# Helical minibinder design against a Lachnospiraceae hydrolase

The starting design is a 64-residue minibinder, two helices joined by a glycine-rich turn, lying against a Lachnospiraceae hydrolase, possibly a single domain of it. Every structure and binding outcome here is computed, and nothing has been measured.

Target sequence: MIKTDTKMLIFDMDGLMVDTERMAIESWEICLKKLNLPIDREFLISLMGTTKFSIYSKFDDKYGKDFDYEHKIQPQFAQKKMELIIAEKPENLRKKGLIELINFAKENGLKIAVASSSTKDEVEKILKKAEVIDFFDFIICGDEVKNGKPDPEIFLKAVEKAGVSKENTIILEDSTNGLLAAYNAGIKSIFVKDIVSPPEEVLKTVWKKADSLIDVIDII

Starting design: RDALIAALKRRIRQLQQEIAQVRSQIAQSAGGGGDRAERRRRRLEELQREAQQLERLIERVAAQ

This is the structural model for those sequences.
């Protein structure tokens, strides 16, 4: 039974539906090892939830000015991360509680959508591997918007496409930029923790916090 | 709200410092094309775009 007036849930993908942030850390470790560079896991964890451009400057600070992350790391990182995802078992790729929350939403007549900063090709491959793509009413991807998170565009597009009001929509997110996008859109969010928590001032913008996707059932 | 605006302003300051850094890199190695020069110009444009996005976000937050 739904406790709220919720008609739609919007899911972020990375770090929320699927454990792709763990695989990102593993991929960075593989790339650094190949370059004979020191591996600092705390440093790699600090990259979670930051922008691509912040990652560039963090690598410059860690490994030397003008490191050139886009050339030295990015291509091999992207390839290795996808290889790890495809090699994973669907049940290990999915975050805990994902199937339960999806079933709960469908049983209660909620629309469910994905709004991801990743490209359509990546999102489809990952969600097919996780065996959840067919549950969603629609998917909006990063290459379908002009302005990525923290711009609200992706979430506003989802609300418009669904024909559901902002007041009846809840966004599930784990990242600083995603939570800021929800706040900027004027749409309630539930923060679901992954590896790294956003700064406290960002967390103050959320409607509710959950430890996992199963706990979202008790909130809505 | 004030705490959120302060955090956003800190992010913009960090981006402005990075923008200055990338401009310096472009100037020091300028005069040629090549993949690295193009990557630096692309990075500069993307940093500027992100800073602009955050400035707009601050304006919207402040207007509420």
């Amino acid at each position: 039974m739904i406790k709220t007036d919720t008609k739609m849930l919007i899911f972020d993908m990375d770090g929320l539906m699927v454990d792709t942030e763990r695989m990102a850390i593993e991929s960075w470790e593989i790339c650094l090892k190949k370059l004979n560079l020191p591996i600092d896991r705390e440093f790699l964890i600090s990259l979670m939830g930051t922008t691509k451009f912040s990652i560039y400057s963090k690598f410059d600070d860690k490994y030397g000015k003008d490191f050139d992350y886009e050339h030295k790391i990015q291509p091999q990182f992207a390839q290795k991360k996808m290889e790890l995802i495809i090699a994973e078992k669907p049940e290990n790729l999915r975050k805990k509680g994902l199937i339960e929350l999806i079933n709960f939403a469908k049983e209660n007549g909620l629309k469910i959508a994905v709004a991801s900063s990743s490209t359509k090709d990546e999102v489809e491959k990952i969600l097919k591997k996780a065996e959840v793509i067919d549950f969603f009413d629609f998917i909006i991807c990063g290459d379908e918007v002009k302005n990525g998170k923290p711009d609200p565009e992706i979430f506003l597009k989802a609300v418009e496409k669904a024909g559901v009001s902002k007041e009846n929509t809840i966004i599930l997110e784990d990242s600083t930029n995603g939570l800021l996008a929800a706040y900027n859109a004027g749409i309630k969010s539930i923060f679901v923790k992954d590896i790294v928590s956003p700064p406290e001032e960002v967390l103050k913008t959320v409607w509710k916090k959950a430890d996992s996707l199963i706990d979202v059932i008790d909130i809505i | 709200r004030d705490a959120l605006i302060a955090a956003l302003k800190r992010r913009i300051r960090q981006l402005q410092q990075e923008i200055a850094q990338v401009r310096s890199q472009i100037a020091q190695s300028a005069g040629g094309g090549g993949d690295r020069a193009e990557r630096r110009r692309r990075r500069l444009e993307e940093l500027q775009r992100e800073a602009q996005q955050l400035e707009r976000l601050i304006e919207r937050v402040a207007a509420q």

At one end of the interface, the binder's L4, L57 and V61 cover a patch formed by the target's P150, L180, Y183 and N184. In the middle, binder E46 and L47 lie against target F53. Near the turn, arginines on the second helix pair with the target's acidic D60, D66, D68 and E70.

Each step alters the working design, meaning the best one so far.

## Step 1: E18->L

Binder E18, on the first helix, touches target S57 and sits near the like charge of D60. Do the predictions make E18->L a priority?

Result: No, predicted binding falls. The variant has no reliable placement on the target. Removing a possible repulsion is not enough, perhaps because leucine suits these polar surroundings poorly.

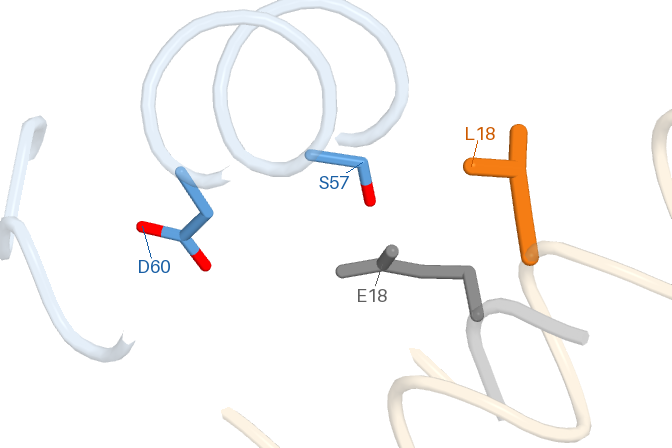
E18->L beside target S57 and D60, with the old side chain gray, the new one orange and target residues blue. The close-ups each come from a single predicted structure, whose polar contacts are dashed; only those that persist from model to model count as bonds in the text.

## Step 2: R39->E

Binder R39, on the second helix, forms a salt bridge with target D68 and leans on E70 and H71. Which is predicted to bind more strongly, R39->E or the working design?

Result: The working design. The variant's position is uncertain, plausibly because the replacement puts a negative charge among acidic target residues.

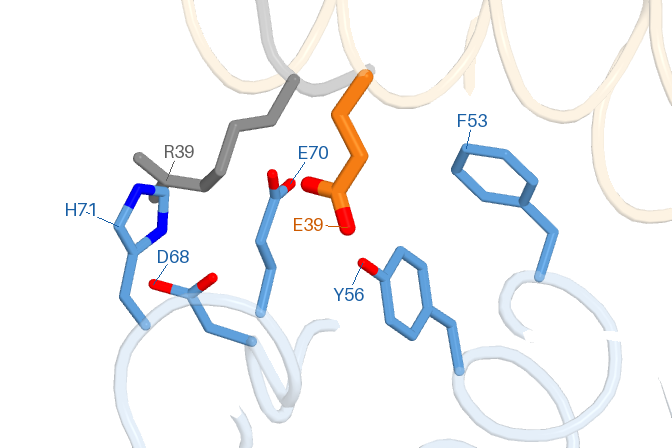
R39->E with target D68, E70 and H71.

## Step 3: E50->L

Binder E50, midway along the second helix, rests against target T51 and hydrogen-bonds to it. Does E50->L strengthen the modelled hold?

Result: No, predicted binding weakens, and no dependable arrangement emerges. Leucine cannot hydrogen-bond through its side chain, which may matter here.

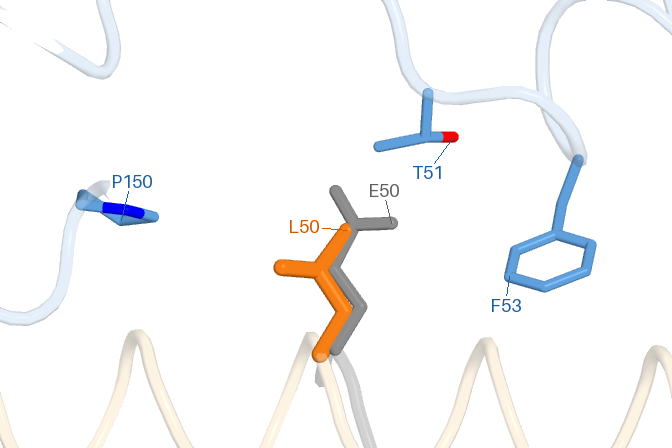
E50->L with target T51, F53 and P150.

## Step 4: Q25->K

Binder Q25, late in the first helix, only grazes target D60 and D66. Should Q25->K be prioritized?

Result: No, it is expected to bind less well. The model cannot place it with confidence. Lysine looks complementary to these aspartates, so the contacts do not explain the loss.

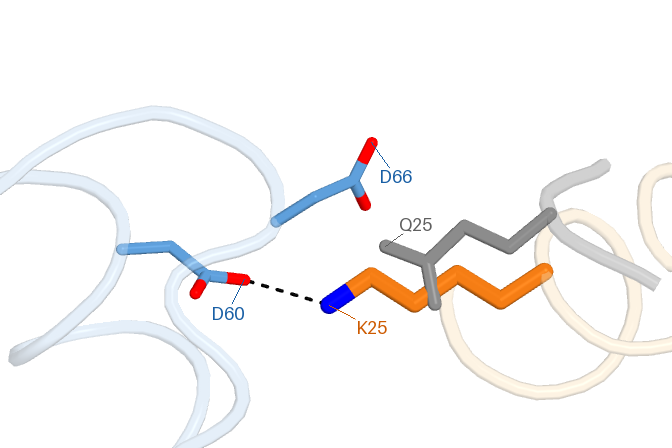
Q25->K with target D60 and D66.

## Step 5: R43->W

Binder R43, on the second helix, lies against target Y56 and forms a salt bridge with D60. How does R43->W compare with the working design?

Result: The working design is predicted to bind more strongly. The variant finds no settled position; a bulky, rigid ring may fit badly where a flexible chain lay.

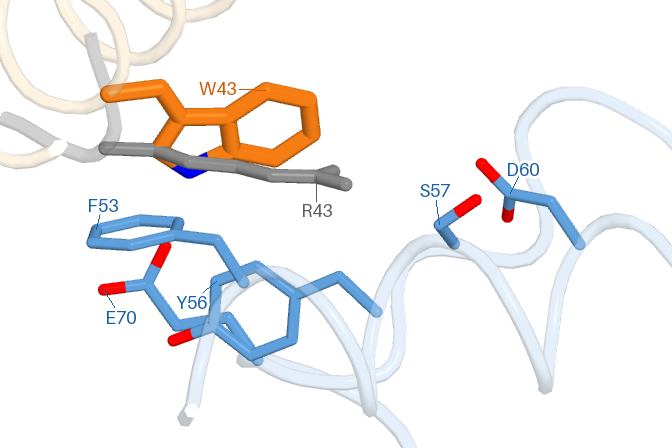
R43->W with target F53, Y56 and D60.

## Step 6: R43->K

Lysine keeps the charge with which binder R43 meets target D60, and offers a chain to lay against Y56. Does R43->K tighten the predicted grip?

Result: No, modelled binding weakens, and the docking is unreliable. Positive charge alone seems not to be what this position needs.

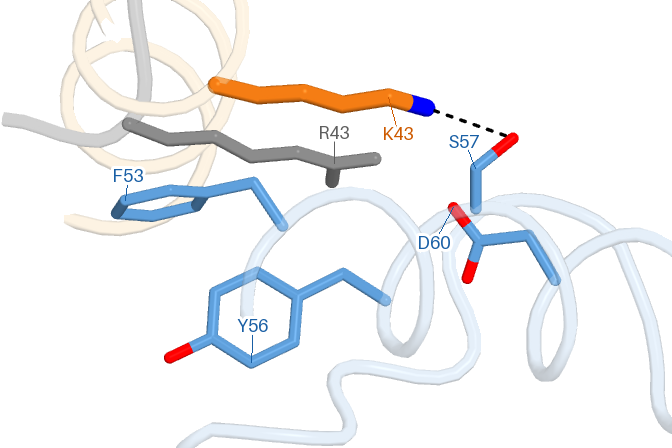
R43->K with target F53, Y56 and D60.

## Step 7: R39->L

Leucine offers a nonpolar surface where binder R39 meets target D68, E70 and H71. Is R39->L one to make first?

Result: No, predicted binding drops. No trustworthy complex forms, probably because leucine supplies no partner for the nearby carboxylates.

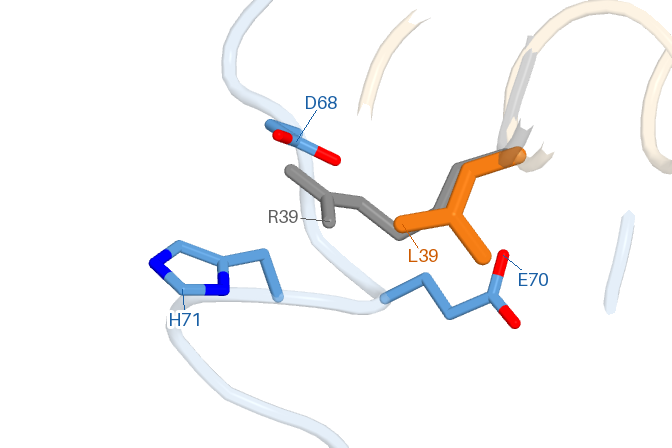
R39->L, laid onto the earlier design's pose, with target D68, E70 and H71.

## Step 8: R39->D

Aspartate is short and acidic, unlike binder R39, which reaches target D68, E70 and H71. Which does the model prefer, R39->D or the working design?

Result: The working design is expected to bind better, and the variant's placement is again doubtful. Glutamate, leucine and aspartate all lose here, suggesting that this acidic patch favors a positive partner.

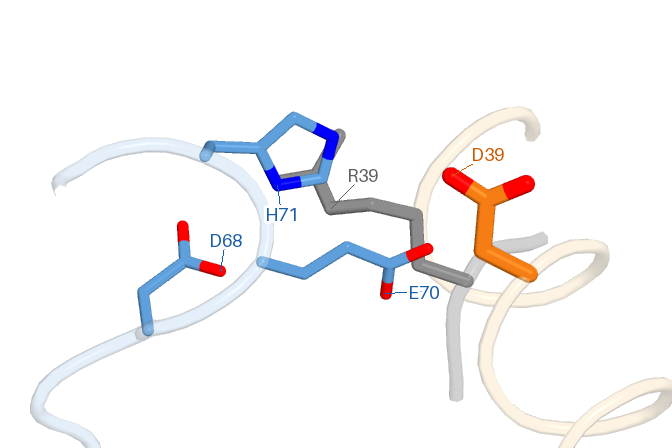
R39->D with target D68, E70 and H71.

## Step 9: R11->M + R43->M

Binder R11, on the first helix, hydrogen-bonds to target N177, while binder R43 contacts Y56 and D60. Does R11->M + R43->M strengthen predicted binding?

Result: Yes, the modelled hold strengthens, and both replacements enter the working design. M11 touches target T176 and L180, and M43 nestles against F53 and Y56.

The binder also shifts. Its L8 reaches target L180, its V22 meets F53, and its E18 hydrogen-bonds to T51. Binder R36 lets go of target D66, and binder R39 of D68. Flexible, nonpolar methionine may fit the aromatic pair better than tryptophan or lysine, but neither replacement is tested alone, so neither can take the credit.

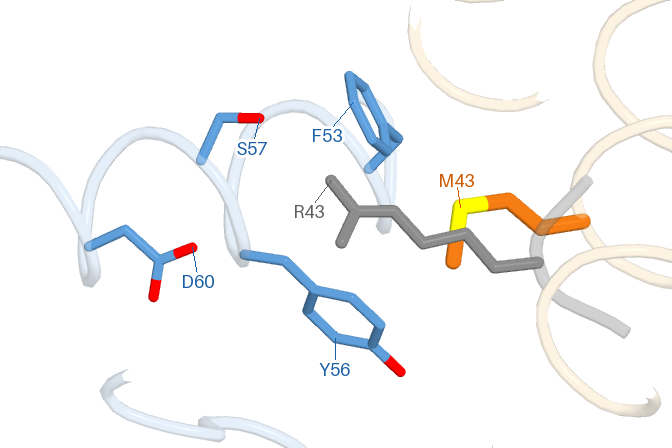
R43->M with target F53, Y56 and D60.

## Step 10: L8->I + Q21->Y

On the first helix, binder L8 now touches target L180, and binder Q21 touches F53. Does L8->I + Q21->Y deserve priority?

Result: No, computed binding falls. Neither new side chain keeps a steady contact with the target. Isoleucine's earlier branching or tyrosine's bulk could spoil the fit, and this step cannot separate them.

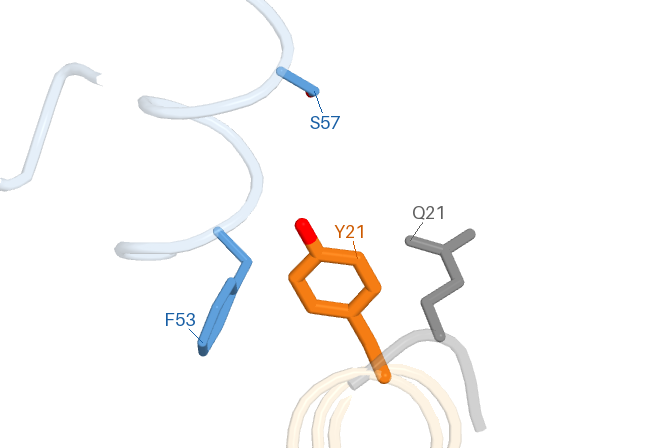
Q21->Y with target F53 and S57.

## Step 11: L4->R

Binder L4, near the start of the first helix, sits against target Y183 and T205. Which should bind more strongly in the model, L4->R or the working design?

Result: The working design, by a wide predicted margin. The variant has no convincing placement, suggesting that this contact needs a nonpolar side chain.

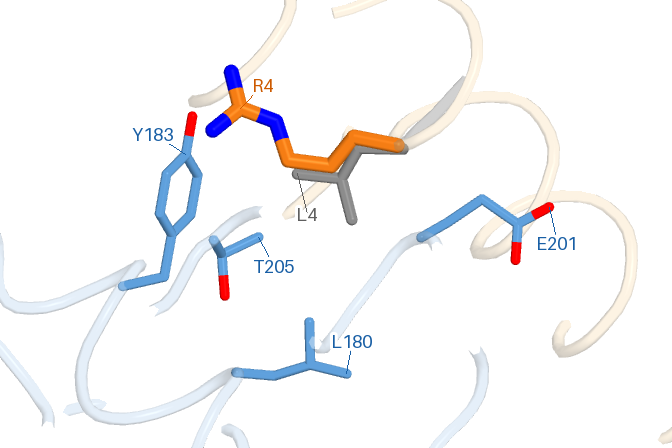
L4->R, laid onto the earlier design's pose, with target L180, Y183, E201 and T205.

## Step 12: Q25->E

Since the shift, binder Q25 lies against target F53. Does Q25->E strengthen the computed hold?

Result: No, predicted binding stays roughly where it was, and the working design keeps Q25. E25 still touches target F53, and binder Q53 picks up a contact with target D151. Glutamate's similar shape probably preserves the packing.

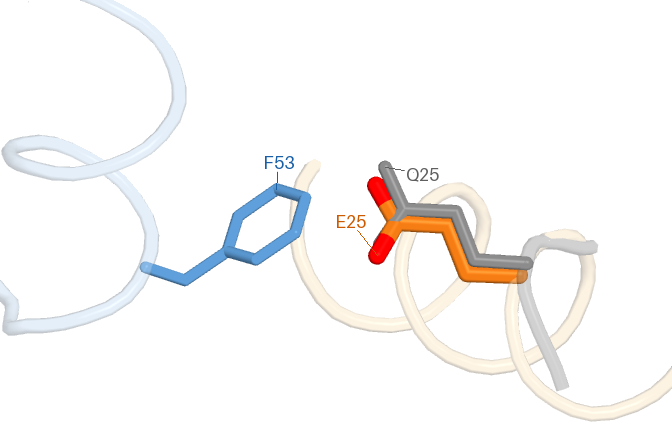
Q25->E with target F53.

## Step 13: L4->D + E50->T

Binder L4 contacts target Y183 and T205, and binder E50 now hydrogen-bonds to target N177. Should L4->D + E50->T be prioritized?

Result: No, predicted binding falls sharply, leaving no reliable arrangement. A charge at position 4 is a likely cause, given step 11, but threonine may also be too short to reach N177.

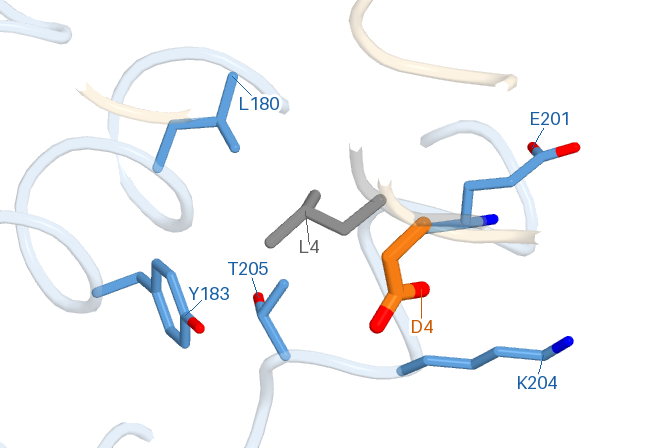
L4->D with target L180, Y183, E201 and T205.

## Step 14: E50->Y

Binder E50 engages the target through its hydrogen bond to N177. Which comes out ahead, E50->Y or the working design?

Result: The variant is predicted to bind far more strongly and becomes the working design. Y50 keeps a hydrogen bond to target N177 while fitting against T51, P150 and N177. Tyrosine combines a broad ring with a polar tip, which likely explains the gain; leucine, tried before the shift, has neither.

The gain comes even though binder M11 loses touch with target T176 and L180, and binder R36 loses its salt bridge to D68.

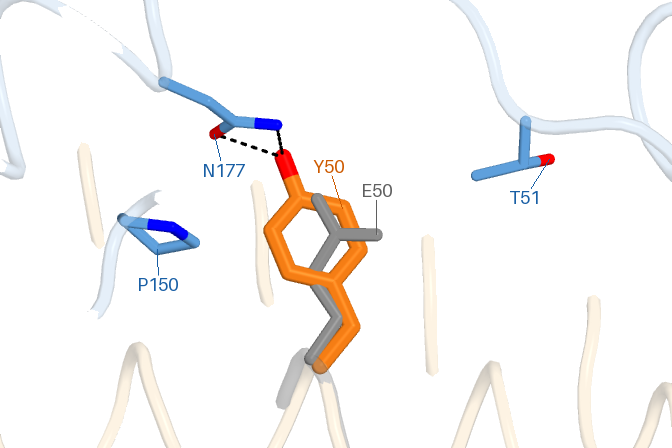
E50->Y with target T51, P150 and N177.

## Step 15: Q53->S

Binder Q53, on the second helix, hydrogen-bonds to the backbone of target G148 and touches P150. Does Q53->S strengthen the predicted hold?

Result: Yes, modelled binding improves, and the replacement is kept. S53 gives up the hydrogen bond and sits against target P150 and D151. Binder M11 regains target L180, binder R36 regains D68, and binder E18 adds packing against T51, while binder R39 stops leaning on E70. A smaller side chain may let the helix settle closer to this loop.

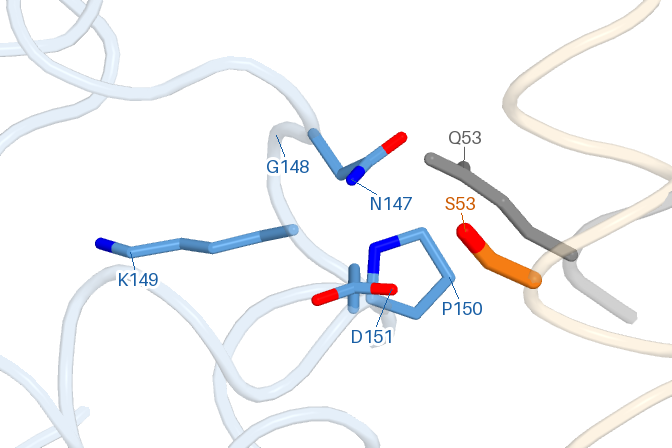
Q53->S with target G148, P150 and D151.

## The final design

The best design carries R11->M + R43->M + E50->Y + Q53->S. It is predicted to bind far better than the start, with a confidently modelled interface.

Final design: RDALIAALKRMIRQLQQEIAQVRSQIAQSAGGGGDRAERRRRMLEELQRYAQSLERLIERVAAQ

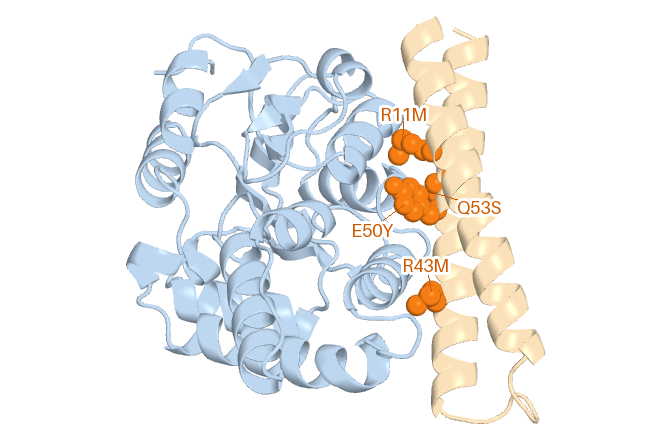
The final complex, with the target pale blue, the binder pale orange and the side chains that differ from the start as orange spheres.

## What this target wants

The predictions favor nonpolar coverage of two target patches. Around L180 and Y183, the binder uses L4, L8, M11 and L57. Around F53 and Y56, it uses flexible M43, with Q21 and V22 alongside. The methionines are supported only as a pair.

Between these patches, the clearest single gain comes from tyrosine at binder position 50, which covers target T51 and P150 and hydrogen-bonds to N177. Small serine is favored over glutamine at position 53, and polar E18 supplies a hydrogen bond to target T51.

Binder arginines meet the acidic edges: R36, R39 and R40 at target D68 and E70, R10 at E201, and R56 at D151. Of these, only R39 is tested, and the predictions favor keeping it.

They argue against charge at binder position 4, acids or leucine at 39, tryptophan or lysine at 43, and L8->I combined with Q21->Y. Leucine at 18 or 50 and lysine at 25 also lose, though each is tried only before the binder shifts.